# Minibinder design review: the Aeromonadales DUF3301 domain-containing protein

The target is a DUF3301 domain-containing protein from Aeromonadales.

Target sequence: MTELLGLLALALLGAGLWQLRRQSEFANRWLVHYCRRQQLQLLSVYRYRFCRRQGRWLAHFRFEFSHDGLQHNEGDLWLSGLRVVEVSVPVLREPPSPML

Starting minibinder: DSEEEKQRGIMIIMAAIATLELAREYLDRNGIEDEELVREIEELIRRLYEELDRYDEEGSGMERVLALIGEVAKIVLKILANQ

Folding the sequences together gives this model.
Amino acid sequence: MTELLGLLALALLGAGLWQLRRQSEFANRWLVHYCRRQQLQLLSVYRYRFCRRQGRWLAHFRFEFSHDGLQHNEGDLWLSGLRVVEVSVPVLREPPSPML
Amino acid sequence: DSEEEKQRGIMIIMAAIATLELAREYLDRNGIEDEELVREIEELIRRLYEELDRYDEEGSGMERVLALIGEVAKIVLKILANQ
């Protein structure tokens, strides 16, 4: 009896962790598309932490990207389940551009 | 170090919440209209978020979380036995 309940608890935790892995895969796919639209090179994505933000618990991911192929920058992505709540990138300093 | 251990505990709690969300999704996908069971799932999710807040603030309380994981297991058994 106790052994069966223990196995069930482990299976339930495994299912939950599997769901959190699906969230990480979603974050990666979303950031690939985001960086493509922003003409950025996505270098890496990883789960940083779970945090309380804006009155709720969110999954906080960090990602590394390059704007010019020379410098690495980091951005932040916050998810609620499989839904993006916020993305943040640092302000980039670019060489002066020709003015119109 | 202490923050890494806290984040592991938070992940365990988040996994328990994710399991309940899967259970709720299962009931919805299969058209199972058991309002009492859905309320039990929602109440456990609410309690787990409350314990998550306490765990984050205190850095302890895993025994209360384990008790709630036991309640999650009971809900899953109800689903399997009655469905």

All structures and binding effects described here are computed; none has been measured.

## The first and third binder helices along the target helix

For binding to the target, the replacement L22F is predicted to be neutral. L22, in the binder's first helix, rests against target A15 and Q19, whereas phenylalanine only grazes Q19. The larger ring seems to find no extra surface to cover, and the starting design stays in place.

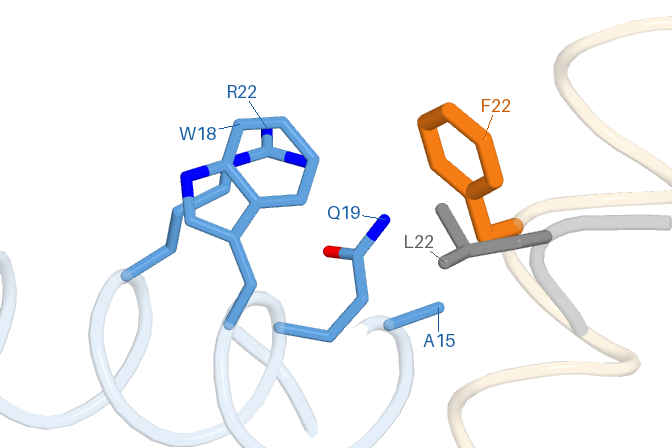
Binder L22F with target A15, W18, Q19 and R22; in the close-ups the old side chain is gray, the new one orange and the target's residues blue. Dashes in these pictures mark polar contacts in a single prediction; the description keeps to bonds found in a majority of the models.

With the T19A variant, predicted target binding is enhanced. Binder T19, also in the first helix, touches target L12 and hydrogen-bonds to the backbone at L12 and G16. Alanine gives up that bonding but keeps the L12 contact, and in the binder's third helix I69 now reaches target A9 and V72 reaches L12. A plausible reading is that the smaller, nonpolar side chain lets the helices settle together, which matters more here than the hydroxyl does. T19A is carried forward.

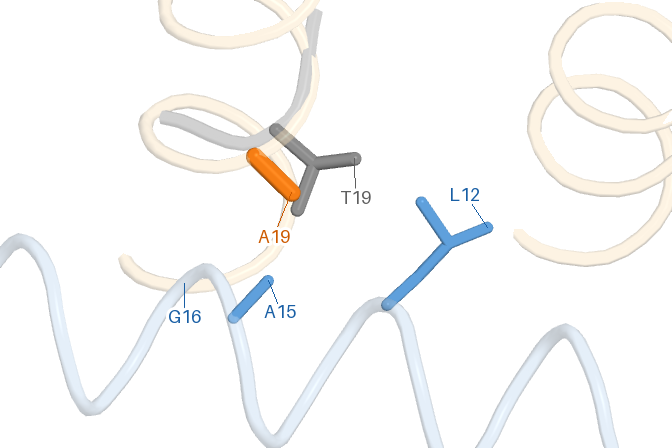
Binder T19A with target L12, A15 and G16.

The predicted consequence of L77F is preserved binding. L77, in the binder's third helix, lies against target L4 and L8. Phenylalanine keeps only L4, while binder A73 picks up target A9. This patch of leucines appears to accept either hydrophobic side chain, and L77 is retained.

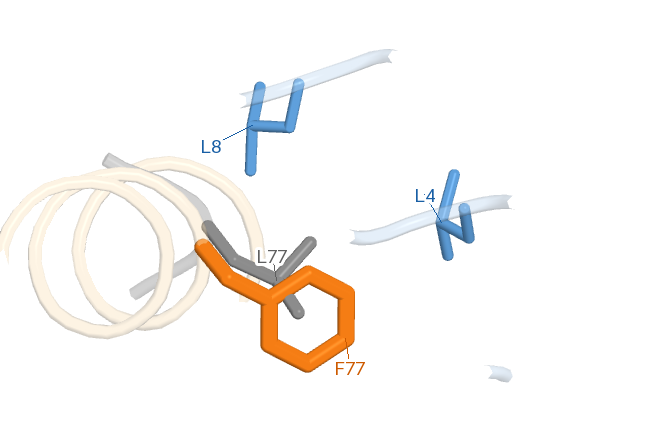
Binder L77F with target L4 and L8.

L52M and A73R together likely give a poorer binder than the best design so far. In the binder's second helix, methionine meets target W57 just as L52 does. In the third, A73 sits against target L8, but arginine makes no lasting contact. Binder D53 gains packing with target R52, while binder A15 loses target L17 and I69 loses A9. A long, charged side chain facing leucines is the more obvious suspect, although the pair cannot separate the two effects. Neither replacement is kept.

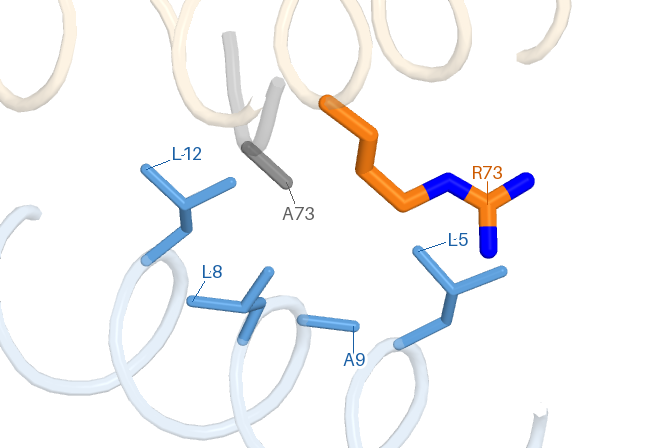
Binder A73R with target L5, L8, A9 and L12.

## The first binder helix across the target's strands and helix

For binding to the target, the combination of I10W and A18S is predicted to be severely detrimental. Binder I10 fits against the aromatic rings of target F50 and W57, and binder A18 lies by G16 and Q19 on the target helix. With both replaced, the binder has no reliable modelled placement, so the new contacts cannot be read. Tryptophan may be too bulky for the space beside those rings, but serine also adds polarity at the other site. The pair is dropped.

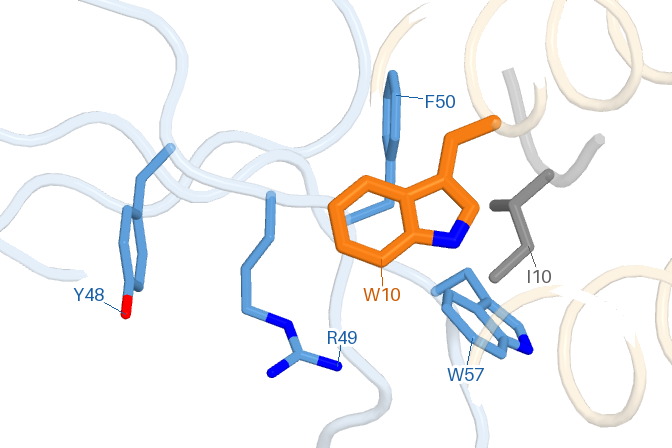
Binder I10W with target Y48, R49, F50 and W57.

In the variant carrying L22M and L52M, modelled target binding is preserved. In the best design so far, binder L22 touches target A15, W18 and Q19, and methionine keeps A15 and Q19. Binder M52 stays against target W57, while D53 adds packing with target R52 and A73 with A9. Both replacements are conservative, and neither is adopted. The apparent tolerance of L52M here adds to the suspicion that A73R causes the earlier decline.

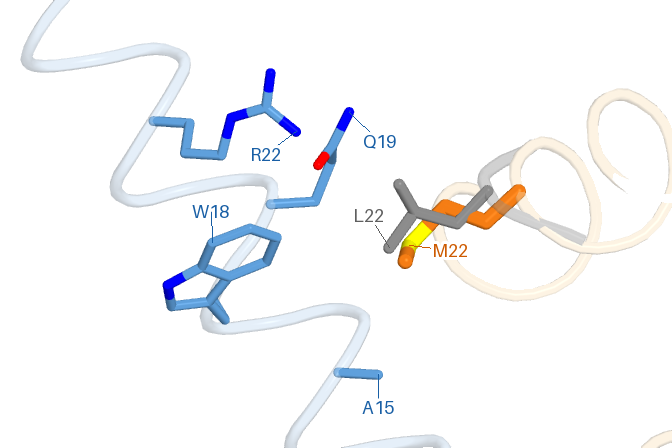
Binder L22M with target A15, W18, Q19 and R22.

The expected consequence of A15G is weakened binding. Binder A15 nestles against target G16 and L17, where the absence of a side chain on G16 allows a close approach. Glycine in the binder makes only faint contact with target G16 and L20, and binder A19 loses target L12. The methyl group probably fills a small space between the helices, and glycine may also make the binder's helix less stable. The alanine stays.

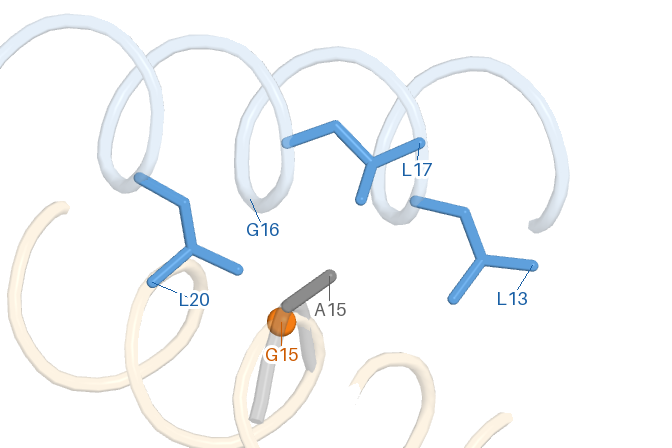
Binder A15G with target L13, G16, L17 and L20.

L22A in the binder is likely on par with the best design so far. Alanine keeps target Q19 but no longer reaches target A15 or W18, and binder A18 loses its own contact with Q19. Since phenylalanine, methionine and alanine all fare about as well as leucine, the contacts at this position seem to contribute little. L22 remains.

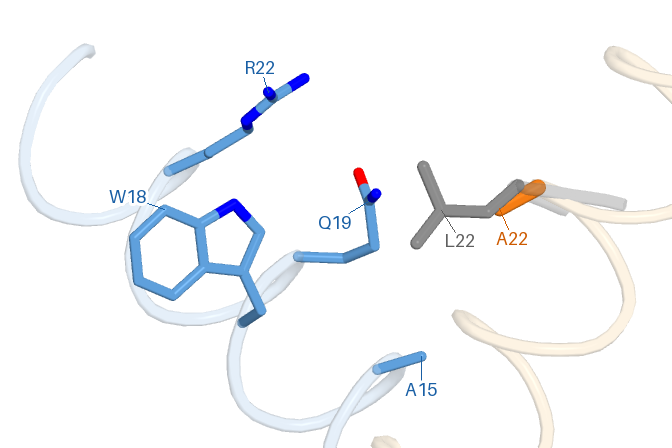
Binder L22A with target A15, W18, Q19 and R22.

For binding to the target, Q7Y is computed to be detrimental. Binder Q7 lies along target R49 and hydrogen-bonds to the backbone of F50, in the target's strand region. Tyrosine merely brushes R47, Y48 and R49 and lacks that bond, and binder I10 loses target W57. The glutamine amide appears to locate this end of the helix in a way that a rigid ring cannot. Q7 is kept.

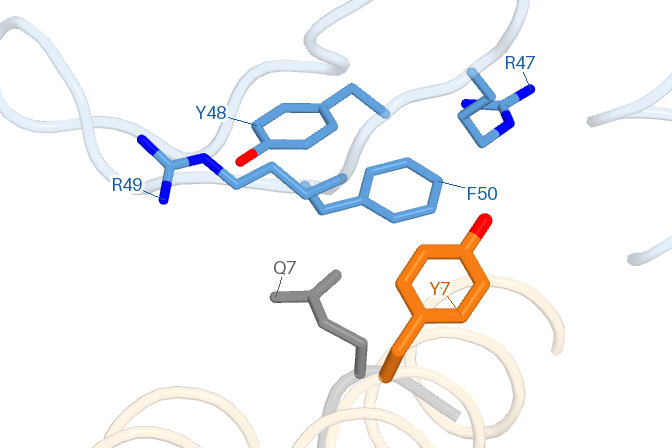
Binder Q7Y with target R47, Y48, R49 and F50.

With the I10Q and A18L variant, predicted target binding is sharply diminished. Glutamine makes only slight contact with target F50 and W57, the rings that binder I10 covers. Leucine at binder position 18 meets target Q19 and L20 in place of G16 and Q19. Binder A73 gains target A9, but Q7 loses both R49 and its hydrogen bond to F50. A polar group may suit the aromatic patch poorly, the leucine may push the helix away, or both. The variant is discarded.

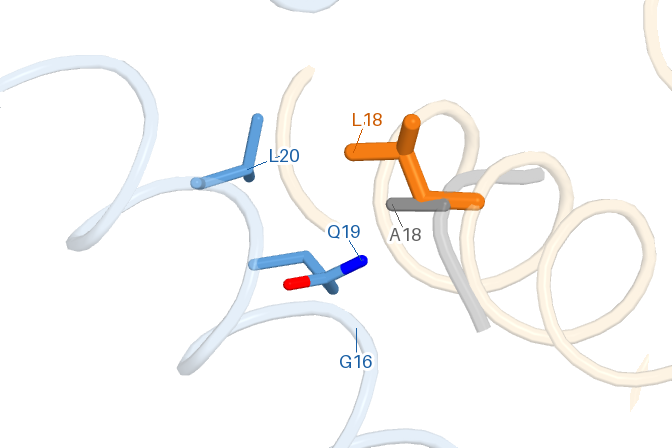
Binder A18L with target G16, Q19 and L20.

The predicted consequence of A15L with L22P is weakened binding. Leucine at binder position 15 keeps target G16 and L17 and adds L20, while proline at 22 retains only Q19. Binder A18 shifts from target Q19 to L20, Q7 loses R49, and I69 loses A9. The extra bulk could wedge the helices apart, and proline, lacking a backbone amide hydrogen, could distort the binder's helix. Either would account for losses so far from the replaced sites, and neither replacement goes forward.

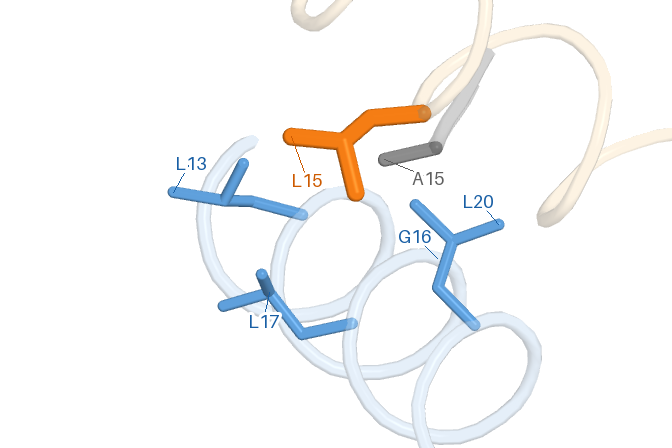
Binder A15L with target L13, G16, L17 and L20.

A15W and L77M together likely give a far poorer binder than the best design so far. Tryptophan touches target L13 and L17 instead of G16 and L17, and methionine keeps target L8 but not L4. Binder E25 forms a salt bridge with target R22, yet Q7 loses R49, A19 loses L12 and I69 loses A9. These scattered changes suggest that the large ring displaces the binder, though a share for L77M cannot be excluded. Both are set aside.

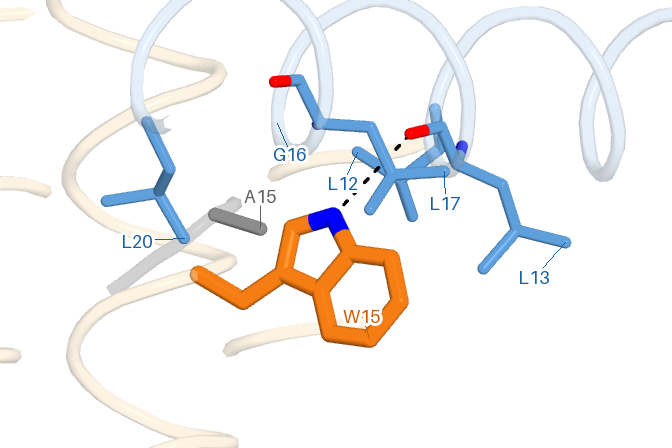
Binder A15W with target L12, L13, G16, L17 and L20.

## Around target W57 and the leucine-rich helix

For binding to the target, the combination of L52A and G70L is predicted to be beneficial. Alanine at binder position 52 still touches target W57, and binder M14 now reaches that ring too. G70, in the binder's third helix, has no consistent target contact, whereas leucine lightly touches target L5 and A9. Binder A73 also gains A9. Trimming position 52 may let W57 sit closer to the first helix, and replacing glycine may steady the third. Neither is tested alone, so the credit belongs to the pair, and both join T19A in the best design so far.

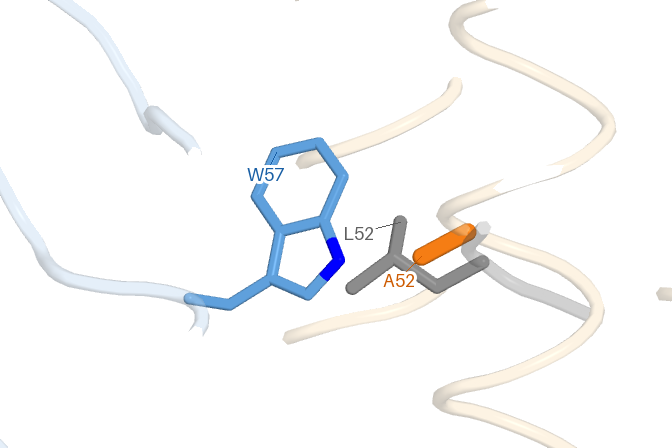
Binder L52A with target W57.

With the V72A variant, modelled target binding is enhanced. V72, in the binder's third helix, presses against target L12, while alanine only skims it, and no new contact appears elsewhere. The contacts do not explain the gain. Relief of crowding around L12 is one possibility, and alanine's stronger preference for helices is another. V72A is carried forward.

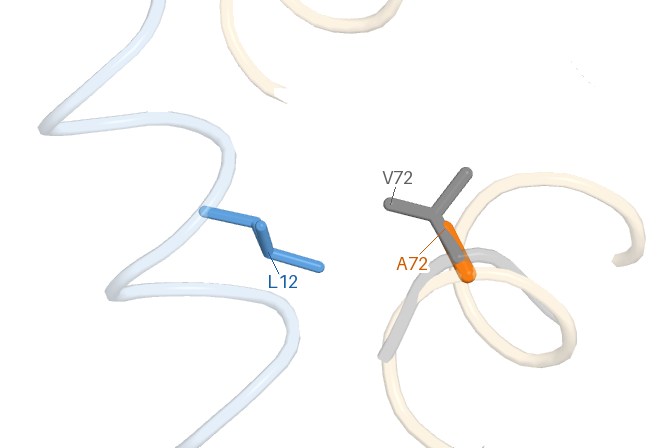
Binder V72A with target L12.

The expected consequence of A73E is weakened binding. Binder A73 now sits against target L8 and A9, and glutamate reaches L5 and L8 instead. Binder A18 gains target G16, but along the third helix I69 loses A9, K74 loses L5 and V76 loses L12. A carboxylate has no charged partner among these leucines and probably unseats the helix. With the earlier arginine variant, this suggests that the site suits a small nonpolar residue better than a long one of either charge. A73 stays.

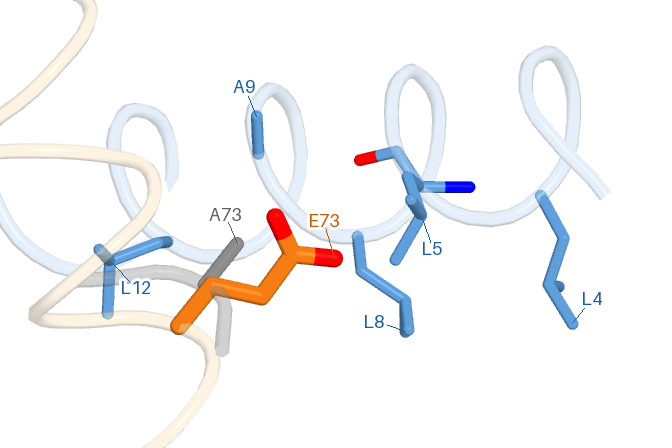
Binder A73E with target L4, L5, L8, A9 and L12.

A18S in the binder is likely on par with the best design so far. Binder A18 touches target Q19, and serine makes light contact with G16, Q19 and L20. A small polar group appears acceptable here, though it brings no gain and is not adopted. This points to I10W as the likelier cause of the large decline in the earlier pair, with the caveat that the surrounding design has since changed.

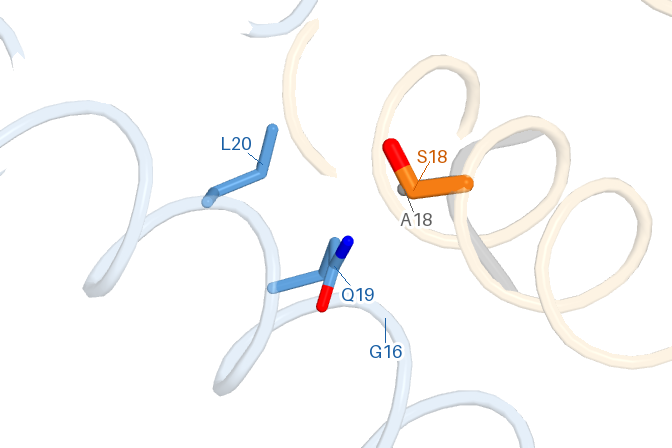
Binder A18S with target G16, Q19 and L20.

## What the target favors

The best design overall carries T19A, L52A, G70L and V72A. It is predicted to bind far better than the starting design, and its interface is modelled with confidence.

Final sequence: DSEEEKQRGIMIIMAAIAALELAREYLDRNGIEDEELVREIEELIRRLYEEADRYDEEGSGMERVLALILEAAKIVLKILANQ

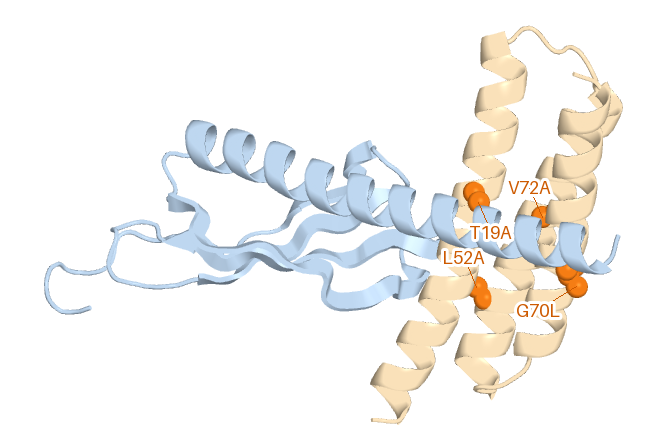
The whole final complex, with the target pale blue, the binder pale orange and the side chains that differ from the start shown as orange spheres.

On the target's strands, the predictions favor glutamine at binder position 7, bonded to the F50 backbone, and hydrophobic cover for F50 and W57. Binder I10 and M14 touch both rings, M11 spans F50 and L17, and Y49, A52 and D56 gather around W57. Binder D53 hydrogen-bonds to W57 and forms a salt bridge with target R52. Of these positions, 11, 14, 49, 53 and 56 are never varied, so their preferences remain open.

Along the target helix, the predictions favor a close, largely nonpolar fit: alanine at binder positions 15, 19, 72 and 73, with I69, V76 and L77 covering the stretch from target L8 to L13. Leucine at binder position 70 is supported only together with A52. Binder position 22 tolerates several nonpolar sizes, 18 accepts alanine or serine, and 77 accepts leucine or phenylalanine.

The predictions argue against tyrosine at binder position 7, glycine at 15 and charge at 73. On evidence from paired replacements only, they also discourage tryptophan or glutamine at 10, bulky side chains at 15, leucine at 18 and proline at 22.